# Fitting a nanobody to an acidic helical surface with greasy patches

Head-tail connector proteins help join the capsid of a tailed bacteriophage to its tail. The target here is one from Bacillaceae, possibly a single domain of it. The site poses a mixed chemical problem: helices present a few greasy and aromatic side chains, but acidic residues surround them, and a nearby loop adds more. A binder must cover the greasy patches without leaving the charged and polar groups around them unanswered.

The structures and the binding outcomes below were all computed, not measured; they are plausible, but they remain predictions.

Target sequence: MKDDLLTLCKRQLRFEIDESDQDEDLNFLIESTKEELIKSGVEDDESKMYKRLVVLMVQKAYEGEETPKNLDKSIQALILKLKSW

Starting nanobody sequence: QVQLVESGGGSVQAGGSLRLSCAASGVTGRIVYMGWFRQAPGKQREFVAAIIIRFGGPYYADSVKGRFTITRDNAKNTMYLQMDSLKPEDTAVYYCNAFVSLRGKRGKTYWGQGTQVTVSS

Structure prediction before any mutation:
């Protein structure tokens, strides 16, 4: 079964899955990311590709300027593939 | 130690304006986001507005969109909430918060002590 976004974000950030003391902050980042993606023309289609995009953007917000450069390229590629034009 | 200090609260009549400030000091990590929440007597704390640093854009609760404006002074780790067209239902204690991530460690949320905003009809 597919994991939810909170679980996927915890794995990407290397948190322990059963640790919950940052859940409210992570959920806030997830929901804010979805809102940002709507502004970019990307709506939640529940696909694995969309979930991957959200996870990478949450990682970008969380890790700040220490984000690997290839992360930005992956985000841009996913945005282009998911846009409805 | 991270400390958040709110200021700018007070009493105004409906239709008036207030500007809240939140100054962050002692930050040794990276601020991921800063935000404002409010709590009216007998009610749950509710989200008002936030800035996610890497995204740049502000986020607002529906109840305040078009009336409140959140901004940040990048140089001073200070956040502002301009509250216009105030209504009696905006009466609450306003808290700022900051979610700070530390290199190699879990993040942590810090809260200010709150500032009272009272809007009379």
């Amino acid at each position: 079964m597919k994991d939810d976004l909170l679980t996927l974000c915890k794995r990407q950030l290397r948190f322990e899955i059963d640790e919950s003391d940052q859940d409210e902050d992570l959920n806030f980042l997830i929901e804010s990311t979805k809102e940002e993606l709507i502004k970019s023309g990307v709506e939640d289609d529940e696909s694995k590709m969309y979930k991957r995009l959200v996870v990478l953007m949450v990682q970008k917000a969380y890790e700040g300027e220490e984000t690997p450069k290839n992360l930005d390229k992956s985000i841009q590629a996913l945005i282009l593939k998911l846009k409805s034009w | 130690q991270v400390q958040l200090v709110e200021s700018g609260g007070g009493s105004v009549q409906a239709g008036g304006s207030l500007r809240l400030s939140c100054a962050a000091s002692g930050v040794t990590g990276r601020i991921v986001y800063m935000g404002w929440f409010r709590q009216a007597p007998g009610k749950q704390r509710e989200f008002v507005a936030a800035i996610i640093i890497r995204f740049g854009g502000p986020y607002y609760a529906d109840s305040v969109k078009g009336r409140f404006t959140i901004t940040r002074d990048n140089a001073k780790n200070t956040m502002y909430l301009q509250m216009d067209s105030l209504k009696p239902e905006d009466t609450a204690v306003y808290y700022c918060n900051a979610f700070v991530s530390l290199r190699g460690k879990r993040g942590k949320t810090y809260w200010g002590q709150g500032t009272q905003v009272t809007v009379s009809s």

Numbering runs straight along each chain, not by an antibody scheme. In the starting model, the binder's Phe99 lay against the target's Gln22, Asp25 and Tyr62, while its Tyr33 contacted Phe28 and hydrogen-bonded to Asp25. Binder residues Val32, Ile52 and Phe55 covered other greasy parts of the site. Binder Arg103 and Arg106 formed salt bridges with acidic target residues.

## Trial 1: p.Arg30Asn

The first trial made the change p.Arg30Asn in CDR1, and predicted binding was stronger, so asparagine was carried forward. The arginine side chain had hydrogen-bonded to the backbone of the target's Tyr62 and Glu63 and lain against Glu63 and Gly64. Asn30 instead hydrogen-bonded to the backbone of Ala61 and Tyr62. Its short polar side chain could evidently still serve the backbone, but the contacts do not show why it did better than arginine.

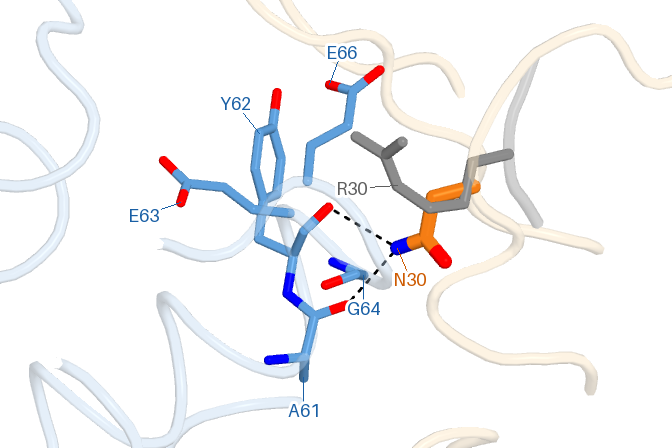
p.Arg30Asn beside target residues Ala61, Tyr62, Glu63, Gly64 and Glu66, with the old side chain in gray, the new one in orange and the target's residues in blue. These views use one predicted model apiece and draw its polar contacts as dashes; some don't hold up in repeat predictions, and the text doesn't count them.

## Trial 2: p.Ile52Leu

Next came p.Ile52Leu in CDR2, which is expected to hurt binding; the best design so far kept its isoleucine. Both side chains touched the target's Phe28, Leu29 and Ser32. Elsewhere, the binder's Phe55 lost Thr33, while the backbone of Gly57 gained a hydrogen bond to Glu36. Leucine is as greasy as isoleucine but branches differently, so shape may matter here, though the contacts alone do not settle it.

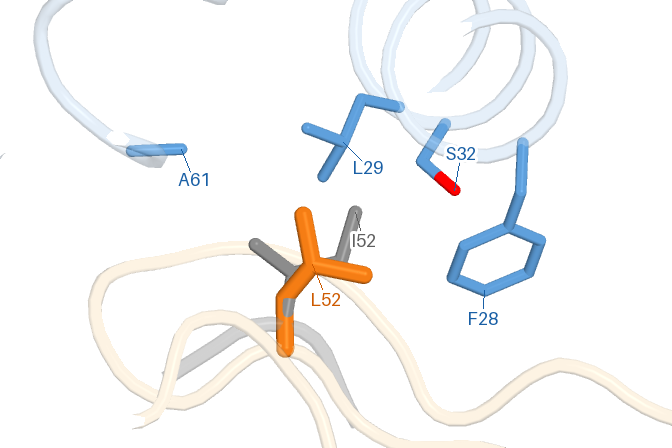
p.Ile52Leu beside target residues Phe28, Leu29, Ser32 and Ala61.

## Trial 3: p.Ile52Met

The same position was changed again, this time by p.Ile52Met, and predicted binding was weaker than in the best design so far, which stayed as it was. Methionine also reached Phe28, Leu29 and Ser32. Binder residues Phe47 and Phe55, however, lost their contacts with Phe28 and Thr33 respectively. One possible reason is that methionine's flexible chain fills the space less firmly than isoleucine.

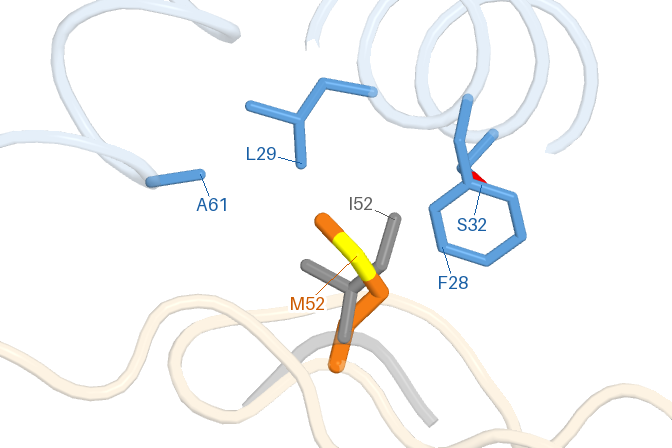
p.Ile52Met beside target residues Phe28, Leu29, Ser32 and Ala61.

## Trial 4: p.Tyr33Val

In CDR1, p.Tyr33Val is predicted to be damaging, and tyrosine was retained. Tyr33 had combined contact with the target's Phe28 and a hydrogen bond to Asp25. Valine still touched Phe28, and Leu29 as well, but it has no polar group with which to answer Asp25, which probably accounts for the loss.

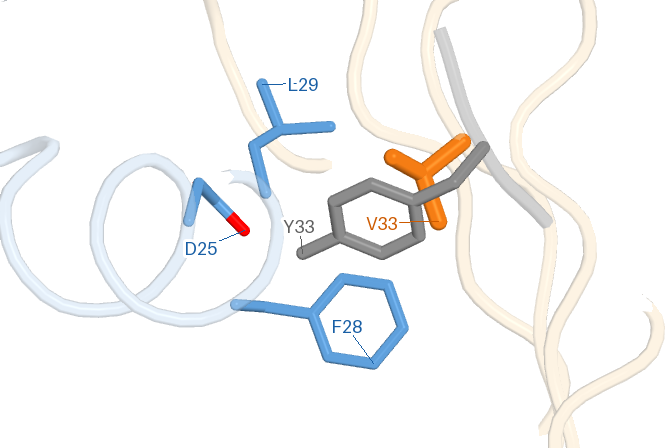
p.Tyr33Val beside target residues Asp25, Phe28 and Leu29.

## Trial 5: p.Ser101Pro

The change p.Ser101Pro, in CDR3, is expected to hurt, so serine stayed in place. The serine side chain had hydrogen-bonded to the backbone of the target's Tyr62 and touched that residue. Proline kept the touch but lost the bond, and Val32 of the binder lost Ala61. Proline brings neither a hydrogen-bonding group nor a charge to this polar, acidic neighborhood, a likely disadvantage.

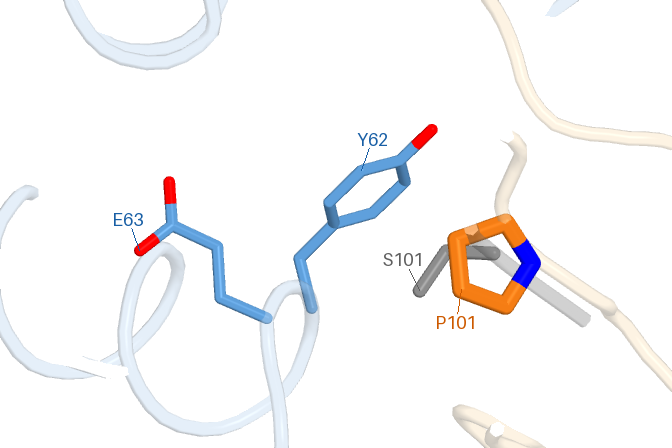
p.Ser101Pro beside target residues Tyr62 and Glu63.

## Trial 6: p.Phe99Thr

With p.Phe99Thr, also in CDR3, predicted binding was far weaker, and the best design so far was left unchanged. Phe99 had rested against the target's Gln22, Asp25 and Tyr62. The model of the threonine variant was too uncertain to read new contacts from. A plausible inference is that small, polar threonine cannot replace the broad aromatic surface it removes.

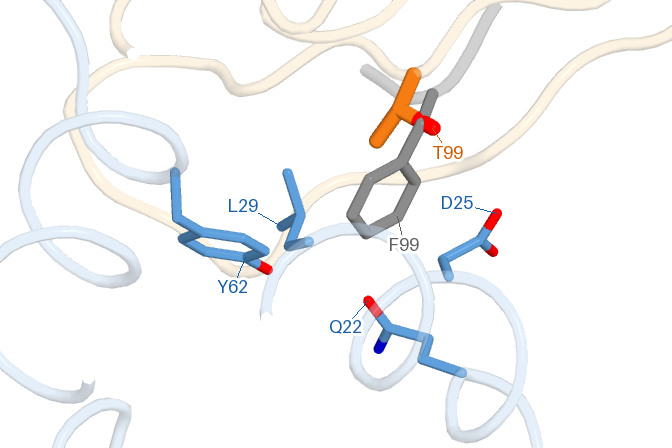
p.Phe99Thr laid onto the earlier design's pose, beside target residues Gln22, Asp25, Leu29 and Tyr62.

## Trial 7: p.Gly107Leu

The change p.Gly107Leu is predicted to be highly damaging, and glycine was kept. The backbone of Gly107 had hydrogen-bonded to the target's Gln22 and Tyr62. No trustworthy placement emerged for the leucine variant, so the fate of those bonds is unknown. Leucine adds a greasy side chain with nothing polar to offer, which may suit this spot poorly.

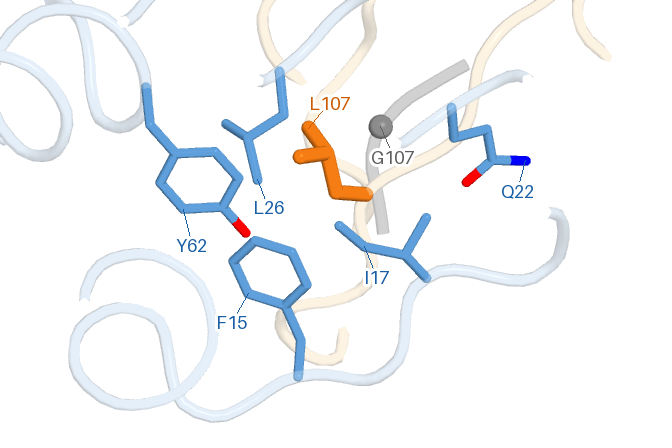
p.Gly107Leu beside target residues Phe15, Ile17, Gln22, Leu26 and Tyr62.

## Trial 8: p.Ser101Lys

Position 101 was revisited with p.Ser101Lys, a change predicted to be advantageous; lysine joined the best design so far. It still touched Tyr62, although serine's hydrogen bond to that residue's backbone was gone. Binder residues Ile52, Arg103 and Lys105 also each lost a contact. The likeliest benefit is lysine's positive charge near the target's Glu63 and Glu66, though the model showed no salt bridge from it at this stage.

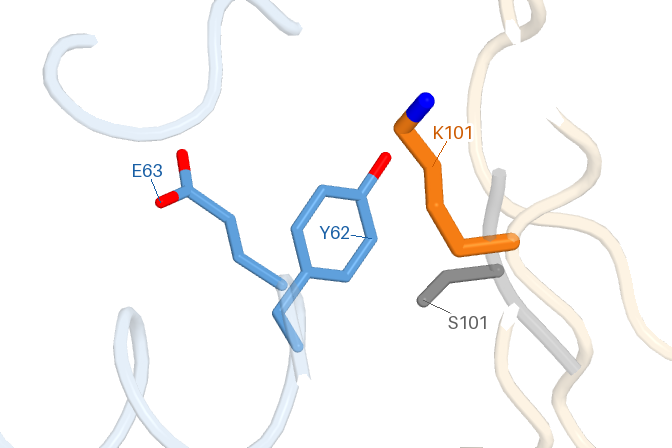
p.Ser101Lys beside target residues Tyr62 and Glu63.

## Trial 9: p.Gly107Arg

Predicted binding was stronger again with p.Gly107Arg, and this change too was carried forward. Glycine's backbone hydrogen bond to Tyr62 disappeared, but the arginine side chain lay against the target's Phe15 and Gln22. Nearby, the binder's Lys101 gained a salt bridge with Glu66. Against this, Asn30 lost its backbone hydrogen bonds, and Lys105 came close to the like-charged Arg14. Arginine's long, positively charged side chain probably suits this acidic surface, reaching target residues that glycine cannot.

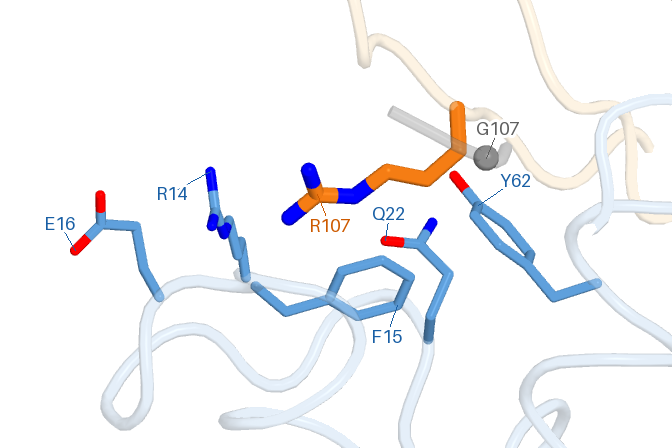
p.Gly107Arg beside target residues Arg14, Phe15, Glu16, Gln22 and Tyr62.

## Trial 10: p.Phe55Trp

In CDR2, p.Phe55Trp is expected to hurt, so phenylalanine remained. Phe55 had touched the target's Glu36, Met57, Lys60 and Ala61; tryptophan kept only Ala61. The binder's Tyr59 also lost Phe28. Tryptophan is aromatic too, but its larger ring system may be more than this spot accommodates.

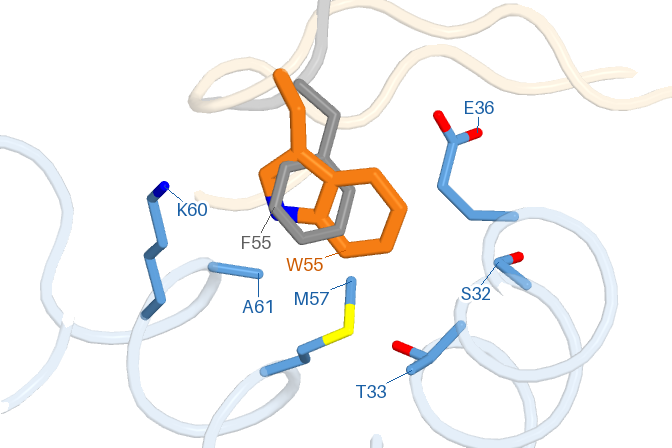
p.Phe55Trp beside target residues Ser32, Thr33, Glu36, Met57, Lys60 and Ala61.

## Trial 11: p.Lys101Val

The change p.Lys101Val is predicted to be severely damaging, and lysine held its place. Lys101 had formed salt bridges with the target's Glu63 and Glu66 while touching Tyr62. Valine kept only Tyr62. Asn30 regained a hydrogen bond to the backbone of Tyr62, evidently too little to compensate. Losing the positive charge beside two acids is the simplest explanation.

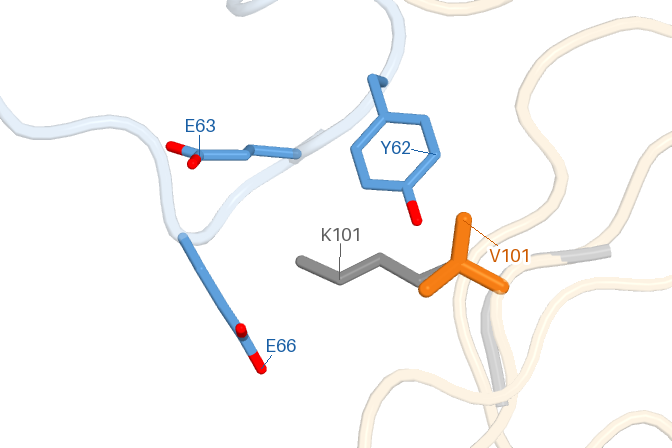
p.Lys101Val beside target residues Tyr62, Glu63 and Glu66.

## Trial 12: p.Phe99Glu

A second replacement at position 99, p.Phe99Glu, left predicted binding far weaker, and the best design so far did not change. Its phenylalanine touched the target's Gln22, Asp25, Leu29 and Tyr62. The glutamate variant could not be placed with confidence. Glutamate removes the aromatic surface and brings a negative charge toward Asp25, two probable penalties.

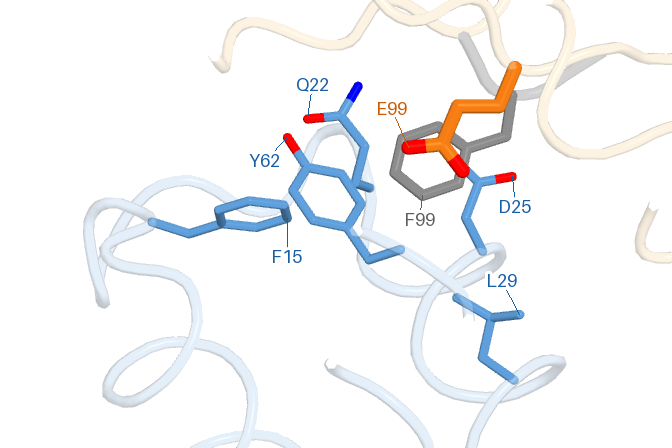
p.Phe99Glu laid onto the earlier design's pose, beside target residues Phe15, Gln22, Asp25, Leu29 and Tyr62.

## Trial 13: p.Phe55Leu

Another change at position 55, p.Phe55Leu, made predicted binding weaker, so phenylalanine was kept. Leucine touched Ala61 but lost Glu36, Met57 and Lys60. Nearby, the binder's Arg54 lost its hydrogen bond to the backbone of Gly64. Leucine is greasy but smaller and not aromatic, so it probably covers less of this surface.

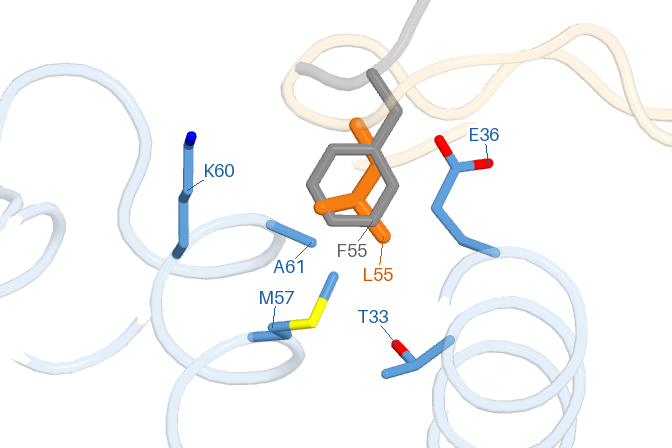
p.Phe55Leu beside target residues Thr33, Glu36, Met57, Lys60 and Ala61.

## Trial 14: p.Tyr33Leu

Here p.Tyr33Leu is predicted to be very damaging, and tyrosine was retained. Leucine touched the target's Phe28 and Leu29, but the hydrogen bond to Asp25 was lost, as it had been with valine. Extra greasy contact apparently does not make up for the missing polar group.

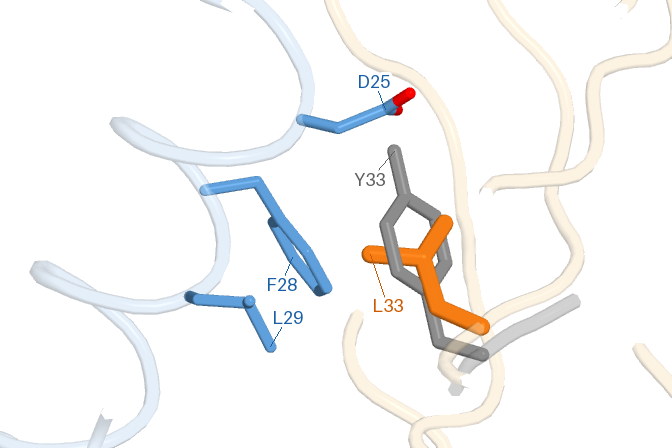
p.Tyr33Leu beside target residues Asp25, Phe28 and Leu29.

## Trial 15: p.Lys101Arg

The change p.Lys101Arg is expected to help, and arginine replaced lysine in the best design so far. The arginine side chain hydrogen-bonded to the backbone of the target's Tyr62 and Glu63 and kept the salt bridge with Glu66. The one with Glu63 gave way to simple contact. Arginine retains the positive charge and has more hydrogen-bonding capacity than lysine, a reasonable explanation for the gain.

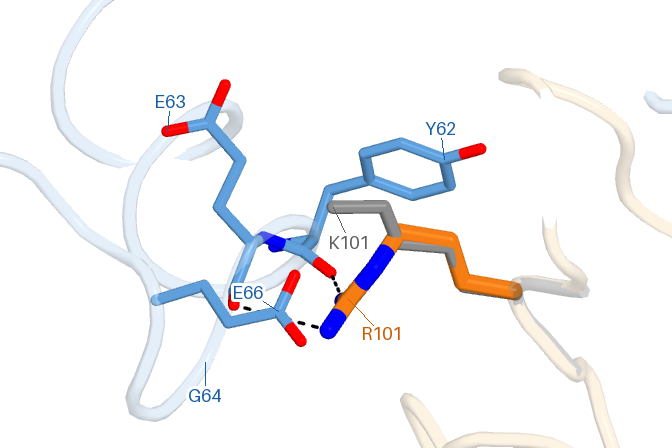
p.Lys101Arg beside target residues Tyr62, Glu63, Gly64 and Glu66.

## Trial 16: p.Phe55Trp

With Arg101 now present, p.Phe55Trp was tried again; predicted binding was weaker, and phenylalanine stayed. This time tryptophan kept all of phenylalanine's contacts, with Met57, Lys60 and Ala61. The only listed loss was a hydrogen bond between the binder's Thr109 and the target's Gln22. Tryptophan's size may still be the difficulty, but the contacts explain little.

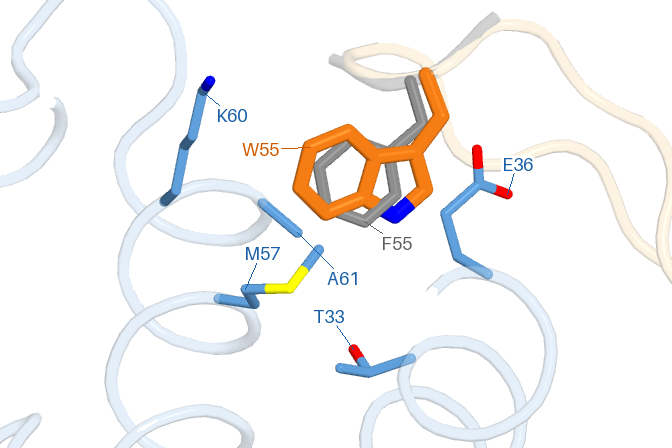
p.Phe55Trp, with Arg101 present, beside target residues Thr33, Glu36, Met57, Lys60 and Ala61.

## Trial 17: p.Val32Thr

In CDR1, p.Val32Thr left predicted binding far weaker, and valine was kept. Valine had touched the target's Leu29 and Tyr62; threonine kept only Leu29. Farther away, the binder's Arg45 lost its salt bridge with Glu24. Threonine is close to valine in size but more polar, which probably suits this greasy contact less well.

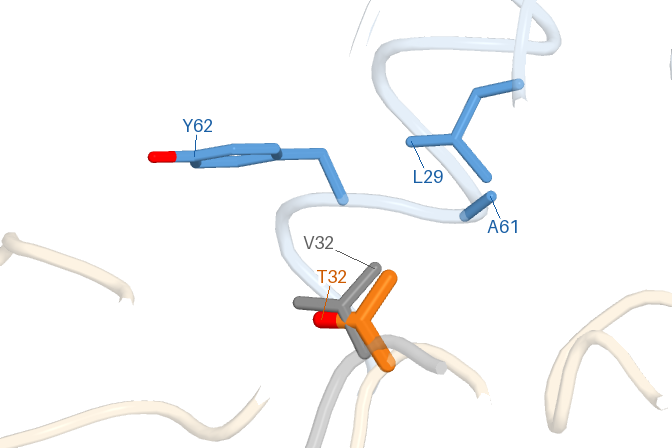
p.Val32Thr beside target residues Leu29, Ala61 and Tyr62.

## Trial 18: p.Tyr33Thr

The change p.Tyr33Thr is predicted to be strongly damaging, so tyrosine remained in the best design so far. Threonine touched Phe28 and Leu29 but made no hydrogen bond to Asp25. The binder's Lys65 also lost a salt bridge with Glu35. Although threonine has a polar group, it is much smaller than tyrosine and lacks the aromatic ring, so it probably cannot do both of tyrosine's jobs.

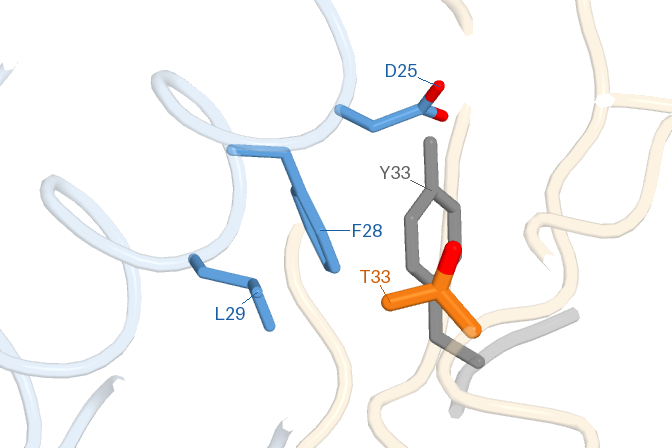
p.Tyr33Thr beside target residues Asp25, Phe28 and Leu29.

## The best design overall

The overall best was the design from Trial 15, carrying p.Arg30Asn + p.Ser101Arg + p.Gly107Arg relative to the start. Its predicted binding is far stronger than the starting design's. In its model, Arg107 also forms a salt bridge with the target's Glu19.

Final nanobody sequence: QVQLVESGGGSVQAGGSLRLSCAASGVTGNIVYMGWFRQAPGKQREFVAAIIIRFGGPYYADSVKGRFTITRDNAKNTMYLQMDSLKPEDTAVYYCNAFVRLRGKRRKTYWGQGTQVTVSS

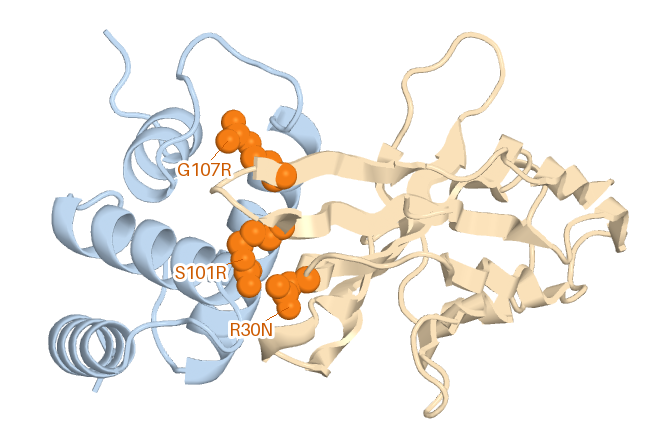
The whole final complex, with the target in pale blue, the binder in pale orange and the side chains that differ from the start as orange spheres.

## What this target wants from a binder

The predictions favor an aromatic core flanked by positive charge. At binder position 99, phenylalanine covers Gln22, Asp25, Leu29 and Tyr62, and neither threonine nor glutamate was an acceptable substitute. Position 33 favors tyrosine, which pairs aromatic contact on Phe28 with a hydrogen bond to Asp25. Valine, leucine and threonine all kept Phe28, lost that bond and did worse.

Around this core, the predictions favor valine at 32, isoleucine at 52 and phenylalanine at 55. Close relatives did worse at each, even when most contacts survived, so greasiness alone is not a sufficient guide.

Position 101 favors a basic side chain near Glu63 and Glu66: lysine improved on serine, and arginine improved on lysine, while proline and valine were unfavorable. Position 107 favors arginine over glycine, whereas leucine looked very poor, so the character of the side chain matters there, not just its presence. Asparagine is favored over arginine at 30, for reasons that remain unclear, since its hydrogen bonds are absent from the final model.

What the predictions advise against is trimming the aromatic residues, placing negative charge near Asp25, or putting purely greasy side chains at 101 and 107, where the target offers acidic and polar partners.